Side-chain substitutions in a minibinder against bacteriohemerythrin

Our target is bacteriohemerythrin from Eubacteriales: METGNELIDSEHRMLFDAINQLLDACATGSGRTQITQTAQFLADYVDQHFSDEEKLQRENEYPHYKSHHTFHIKYKEMIRNLSNEFKHSEVTVQKVGELNRLVSILISHIKSEDKRLANYLKGQDV

Our starting binder has 67 residues: SNPNDTPADRVRKRRLRRLIRVLNSQISHTIAKIFNTPLGRRERRRLIARARRLAAQFIAAIDAANQ

The site is mostly helical. The binder's first helix lies across target Val93, Val96, Gly97 and Asn100 and reaches the loop residue Val91. Its second helix runs from target Ala27 and Leu23 toward Ile107 and Lys111. Every structure and binding outcome here is computed, not measured. We compare each variant with the baseline, the best design so far.

1. We begin in the binder's first helix with isoleucine 20 to leucine. The isoleucine only grazes target Ser104. In the prediction, this substitution appears to compromise binding, so we keep the starting design. The variant has no reliable pose, and so faint a contact doesn't explain the loss.

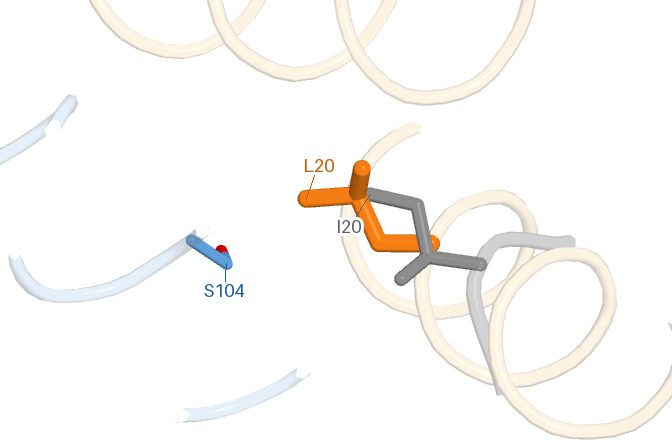
Isoleucine 20 to leucine beside target Ser104, with the old side chain gray, the new one orange and the target blue. Here and below, any dashes link polar atoms that lie close in one sampled model; the text follows the consensus of the predictions, so the two can differ.

2. In the second helix we take isoleucine 59 to phenylalanine. The isoleucine just brushes target Ile19, Asn20, Leu23 and Ile107. For this variant, we'd expect binding to be far stronger than the baseline's, and we carry it forward. The ring settles against target His12, Leu15, Phe16, Ile19, Val103 and Ile107, probably filling a largely hydrophobic hollow that isoleucine leaves open.

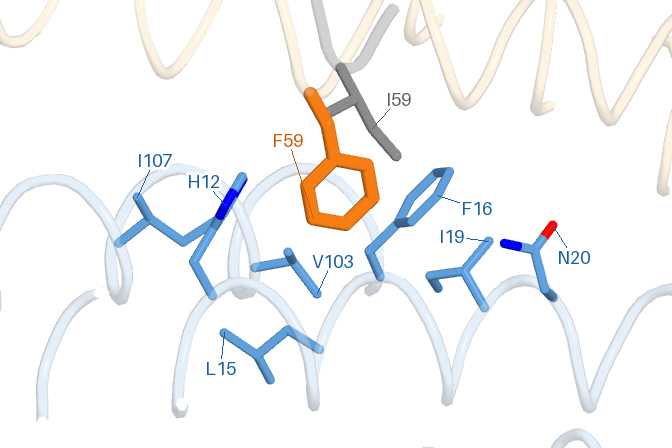
Isoleucine 59 to phenylalanine among target His12, Leu15, Phe16, Ile19, Val103 and Ile107.

3. Next is asparagine 36 to valine, in the first helix, where the asparagine hydrogen-bonds to the backbone of target Val91. By prediction, adding this substitution should make binding much weaker, so Asn36 stays. No dependable pose emerges, but valine's side chain cannot form that bond, which plausibly anchors the binder to the loop.

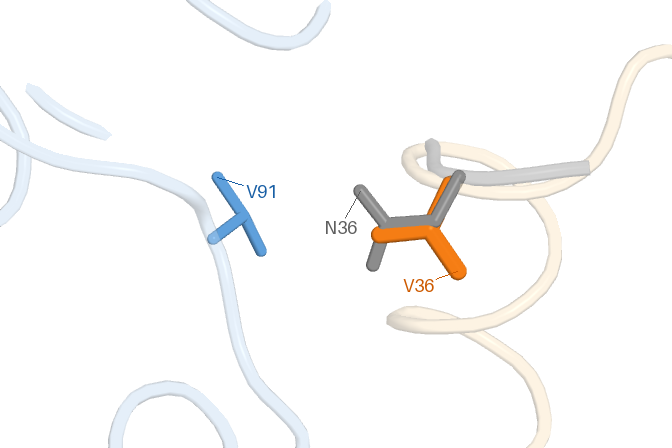
Asparagine 36 to valine near target Val91.

4. Near the end of the second helix we change asparagine 66 to histidine. The asparagine hydrogen-bonds to target Ser108 and rests against it and Lys111. As I read the prediction, this is a large loss for binding, and the baseline stands. Histidine keeps the same contacts, so they don't tell us why.

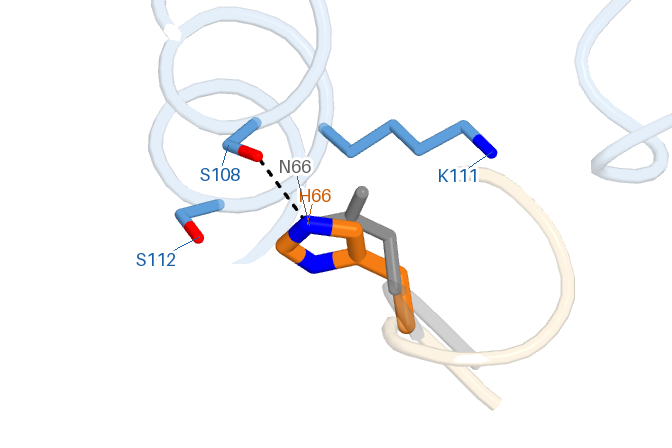
Asparagine 66 to histidine with target Ser108, Lys111 and Ser112.

5. Now consider isoleucine 48 to methionine, at a second-helix position that leans on target Cys26 and Ala27. Carrying methionine, the binder forms a predicted interaction far weaker than the baseline's, so we set it aside. Its placement is uncertain; perhaps a longer, more flexible chain fits poorly so close to the target helix.

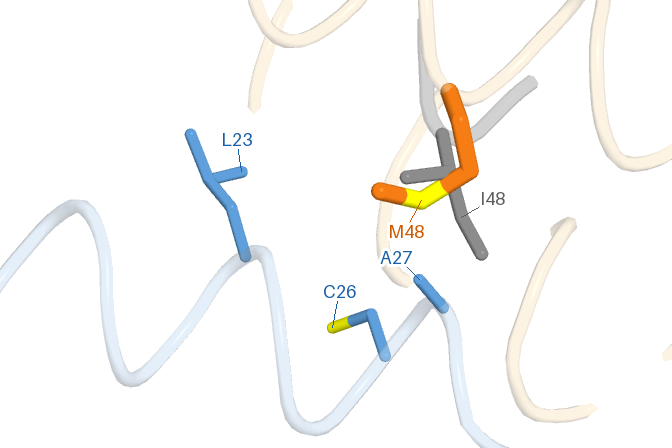
Isoleucine 48 to methionine facing target Leu23, Cys26 and Ala27.

6. This variant pairs isoleucine 31 to valine with isoleucine 48 to valine. Binder Ile31, in the first helix, touches target Leu23 and Val96, while Ile48 meets target Cys26 and Ala27. In the computation, the pair appears to boost binding, and both valines join the baseline. Val31 keeps only Val96, Val48 adds Leu23 to its partners, and binder Arg44 now reaches target Ala27. Smaller branched side chains may let the helices seat better, though we can't credit either alone.

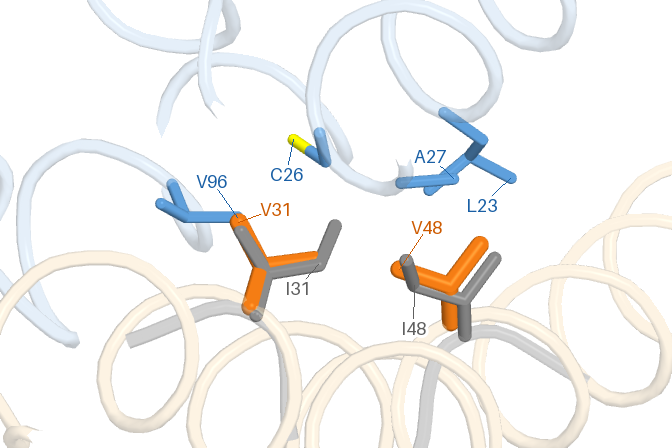
Isoleucines 31 and 48 to valine with target Leu23, Cys26, Ala27 and Val96.

7. In the first helix we combine asparagine 24 to methionine with phenylalanine 35 to valine. Asn24 hydrogen-bonds to the target's Gly97 backbone and Asn100; Phe35 lies against target Cys26, Gly31, Arg32, Ile35 and Val91. We'd expect this variant to bind far more weakly than the baseline, and we keep neither substitution. Met24 touches target Asn100 and Arg101, bonding to Asn100 through its own backbone, but gives up Gly97. Val35 loses target Cys26 and Ile35, although binder Phe58 gains target Ser104. Either the missing amide or the missing ring could be responsible.

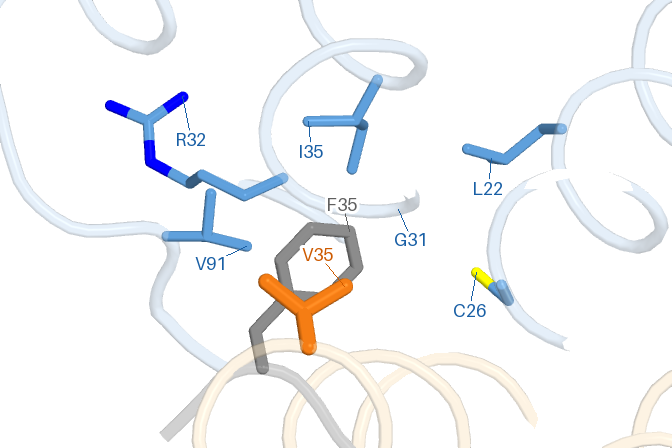
Phenylalanine 35 to valine among target Cys26, Gly31, Arg32, Ile35 and Val91.

8. We turn to arginine 52 to asparagine, in the second helix. The arginine forms a salt bridge with target Asp24, hydrogen-bonds to Asn20 and lies along Leu23. This substitution is predicted to make binding much weaker, so Arg52 remains. Without a trustworthy pose, I can only suggest that asparagine is too short and polar to cover Leu23 as arginine's stem does.

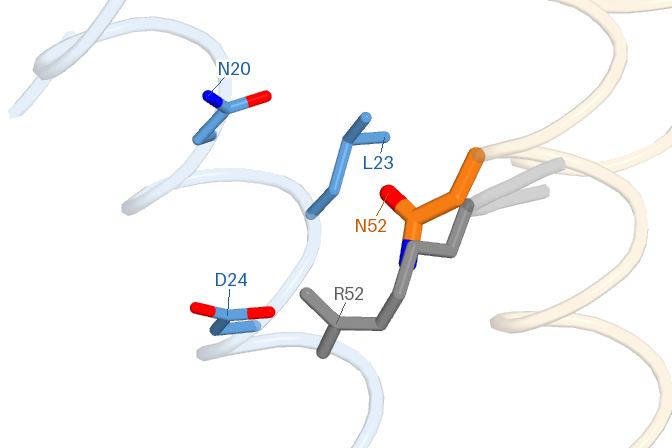
Arginine 52 to asparagine opposite target Asn20, Leu23 and Asp24.

9. Here first-helix neighbors change together: isoleucine 27 to serine and serine 28 to methionine. Ile27 skims target Asn100, while Ser28 sits against target Val93 and Val96 and hydrogen-bonds to the Gly97 backbone. The way I see it, the pair is a large predicted loss, and the baseline holds. The binder can't be placed with confidence. Methionine may crowd the serine's niche, but removing isoleucine could also matter.

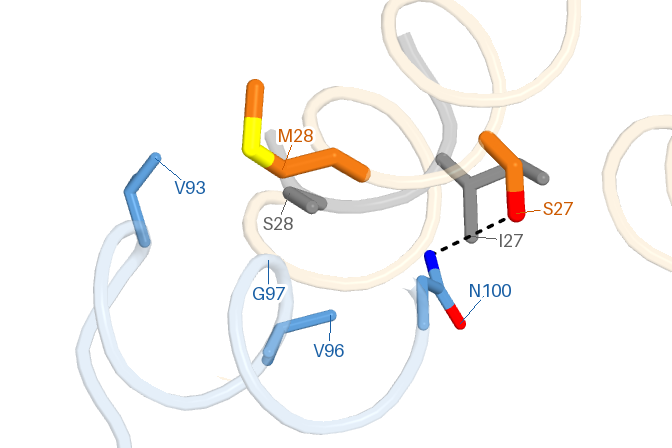
Isoleucine 27 to serine and serine 28 to methionine with target Val93, Val96, Gly97 and Asn100.

10. In the second helix we try alanine 55 to tyrosine. The alanine makes only glancing contact with target Phe16 and Ile19. Carrying tyrosine, the binder forms a modelled interaction stronger than the baseline's, and we adopt it. Tyr55 presses against target Ile19, Leu23 and Asn100 and hydrogen-bonds to Asn100. A ring with a polar tip seems to suit this mixed surface, even though binder Asp63 loses its salt bridge to target Lys111.

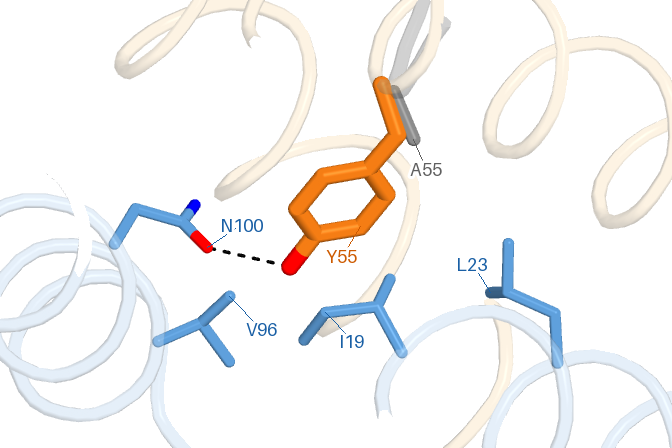
Alanine 55 to tyrosine among target Ile19, Leu23, Val96 and Asn100.

11. Staying on that helix, we pair arginine 52 to methionine with aspartate 63 to glutamine. Arg52 still engages target Asn20, Leu23 and Asp24; Asp63 touches and hydrogen-bonds to target His12. As computed, the pair appears to be neutral, so the baseline is unchanged. The polar bonds disappear, yet Met52 still covers Leu23 and Gln63 still meets His12. Set beside variant 8, this suggests that reach and packing matter more than charge at position 52, although the paired substitutions could offset each other.

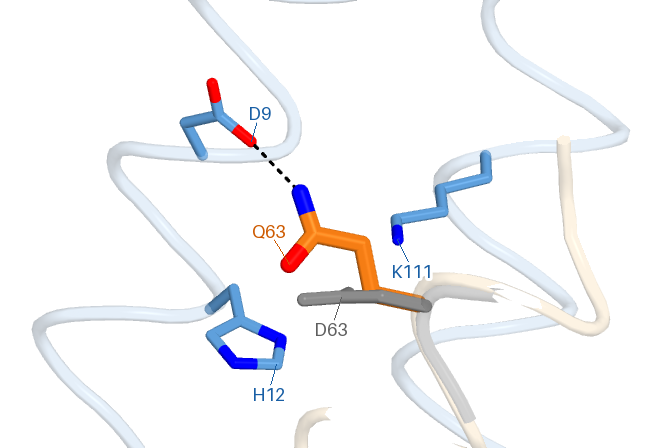
Aspartate 63 to glutamine near target Asp9, His12 and Lys111.

12. Now we combine asparagine 24 to tryptophan with phenylalanine 59 to tyrosine. Asn24 bonds to target Gly97 and Asn100, and Phe59 occupies the hollow from variant 2. We'd expect binding far weaker than the baseline's, so neither is kept. Trp24 retains the Gly97 bond and touches target Arg101, but loses the Asn100 bond. Tyr59 loses target His12 and Leu15, while binder Ser28 trades contact with target Val93 for a bond to Asn100. Burying a hydroxyl may be costly, as may tryptophan's bulk; we can't separate them.

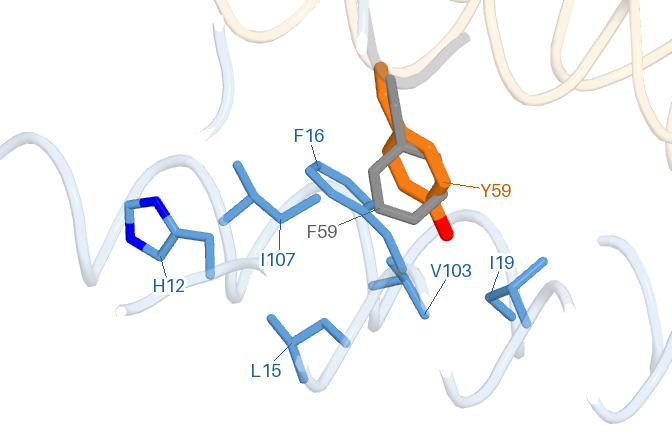
Phenylalanine 59 to tyrosine among target His12, Leu15, Phe16, Ile19, Val103 and Ile107.

13. Histidine 29 to tyrosine alters a first-helix residue resting on target Val93. Adding it should leave predicted binding about the same, and we retain histidine. The tyrosine only brushes Val93, which suggests that this contact is peripheral.

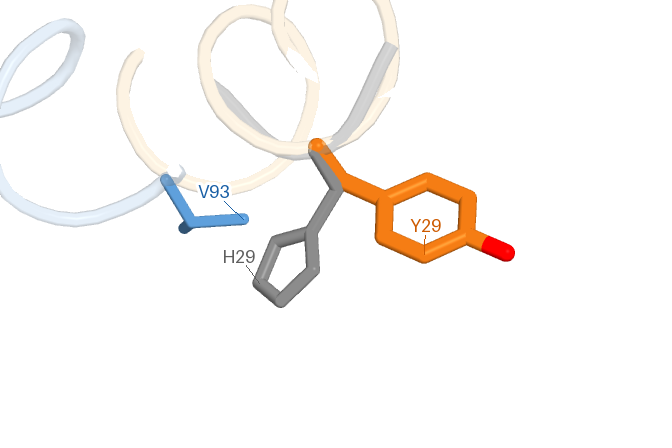
Histidine 29 to tyrosine beside target Val93.

14. Asparagine 2 to aspartate falls in the binder's opening loop, where the asparagine has no lasting target contact. I read the prediction as a non-event for binding, so the baseline stays. Asp2 grazes target Lys115, and binder Asp63 regains its salt bridge to target Lys111. These charge pairings may be too exposed to water to add much.

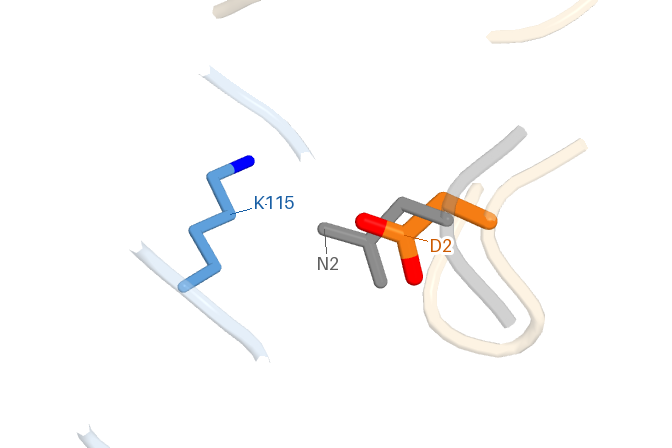
Asparagine 2 to aspartate near target Lys115.

15. We return to the first helix for serine 28 to leucine. The serine touches target Val93 and Val96 and bonds to the Gly97 backbone. With leucine, the binder's computed interaction is far weaker than the baseline's, and we keep serine. Leu28 touches those same residues without the hydrogen bond. Binder Asn24 loses target Gly97 and binder His29 loses Val93, while binder Phe35 and Asn36 gain bonds to target Arg32. The extra bulk probably shifts the helix out of its seat.

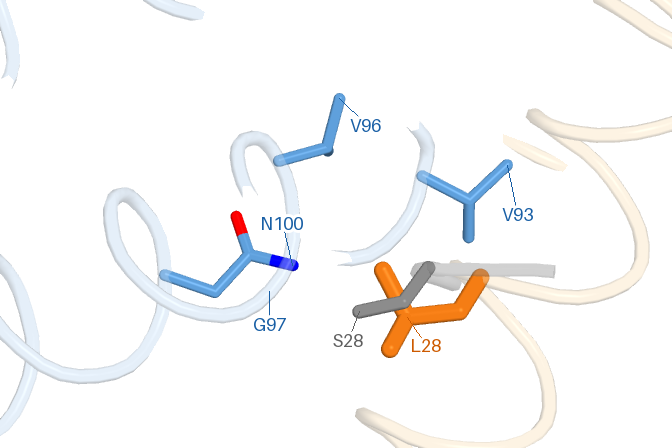
Serine 28 to leucine with target Val93, Val96, Gly97 and Asn100.

16. This variant joins serine 28 to threonine with asparagine 66 to glutamine. Ser28 has the contacts we just saw, and Asn66 meets target Ser108 and Lys111. In the prediction, the pair appears to compromise binding, and the baseline stands. Gln66 preserves its contacts. Thr28 keeps both target valines but loses the Gly97 bond, and binder Asn24 no longer nestles against that glycine. I suspect threonine's extra methyl, but variant 4 shows that position 66 can matter even with unchanged contacts.

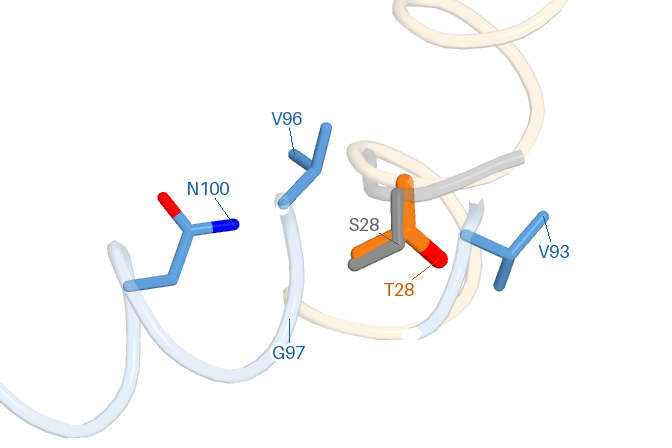
Serine 28 to threonine with target Val93, Val96, Gly97 and Asn100.

The best design overall is variant 10: SNPNDTPADRVRKRRLRRLIRVLNSQISHTVAKIFNTPLGRRERRRLVARARRLYAQFFAAIDAANQ

It carries isoleucine 31 to valine, isoleucine 48 to valine, alanine 55 to tyrosine and isoleucine 59 to phenylalanine. It is predicted to bind far better than the start, with a confidently modelled interface.

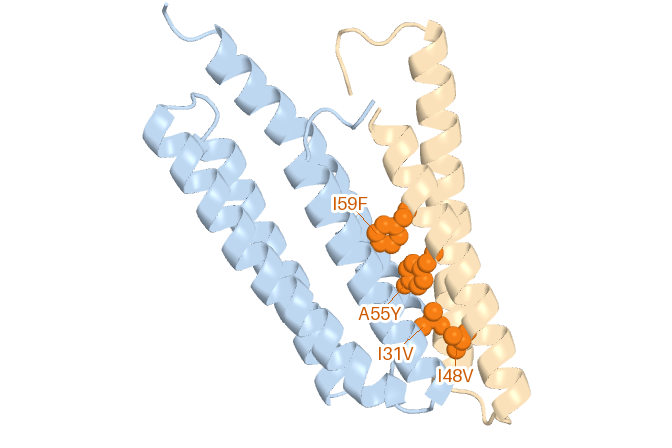
The final complex, with the target pale blue, the binder pale orange and side chains that differ from the start as orange spheres.

So what does this target want? On the binder's second helix, the predictions favor aromatic rings: phenylalanine at 59 for the hydrophobic hollow, and tyrosine at 55 to span target Ile19, Leu23 and Asn100. They favor compact valines at binder positions 31 and 48, taken together, and a long side chain at 52 over target Leu23, apparently with or without charge.

On the first helix, they favor small polar residues that bond to the target's backbone, namely Ser28 and Asn36. Binder Asn24 and Phe35 also look worth keeping, though they change only in paired variants, and Ile20 and Asn66 are preferred for reasons the contacts leave open. Binder positions 2, 29 and perhaps 63 seem tolerant. Above all, the predictions argue against bulk at 28, valine at 36, methionine at 48, a short polar residue at 52 and histidine at 66.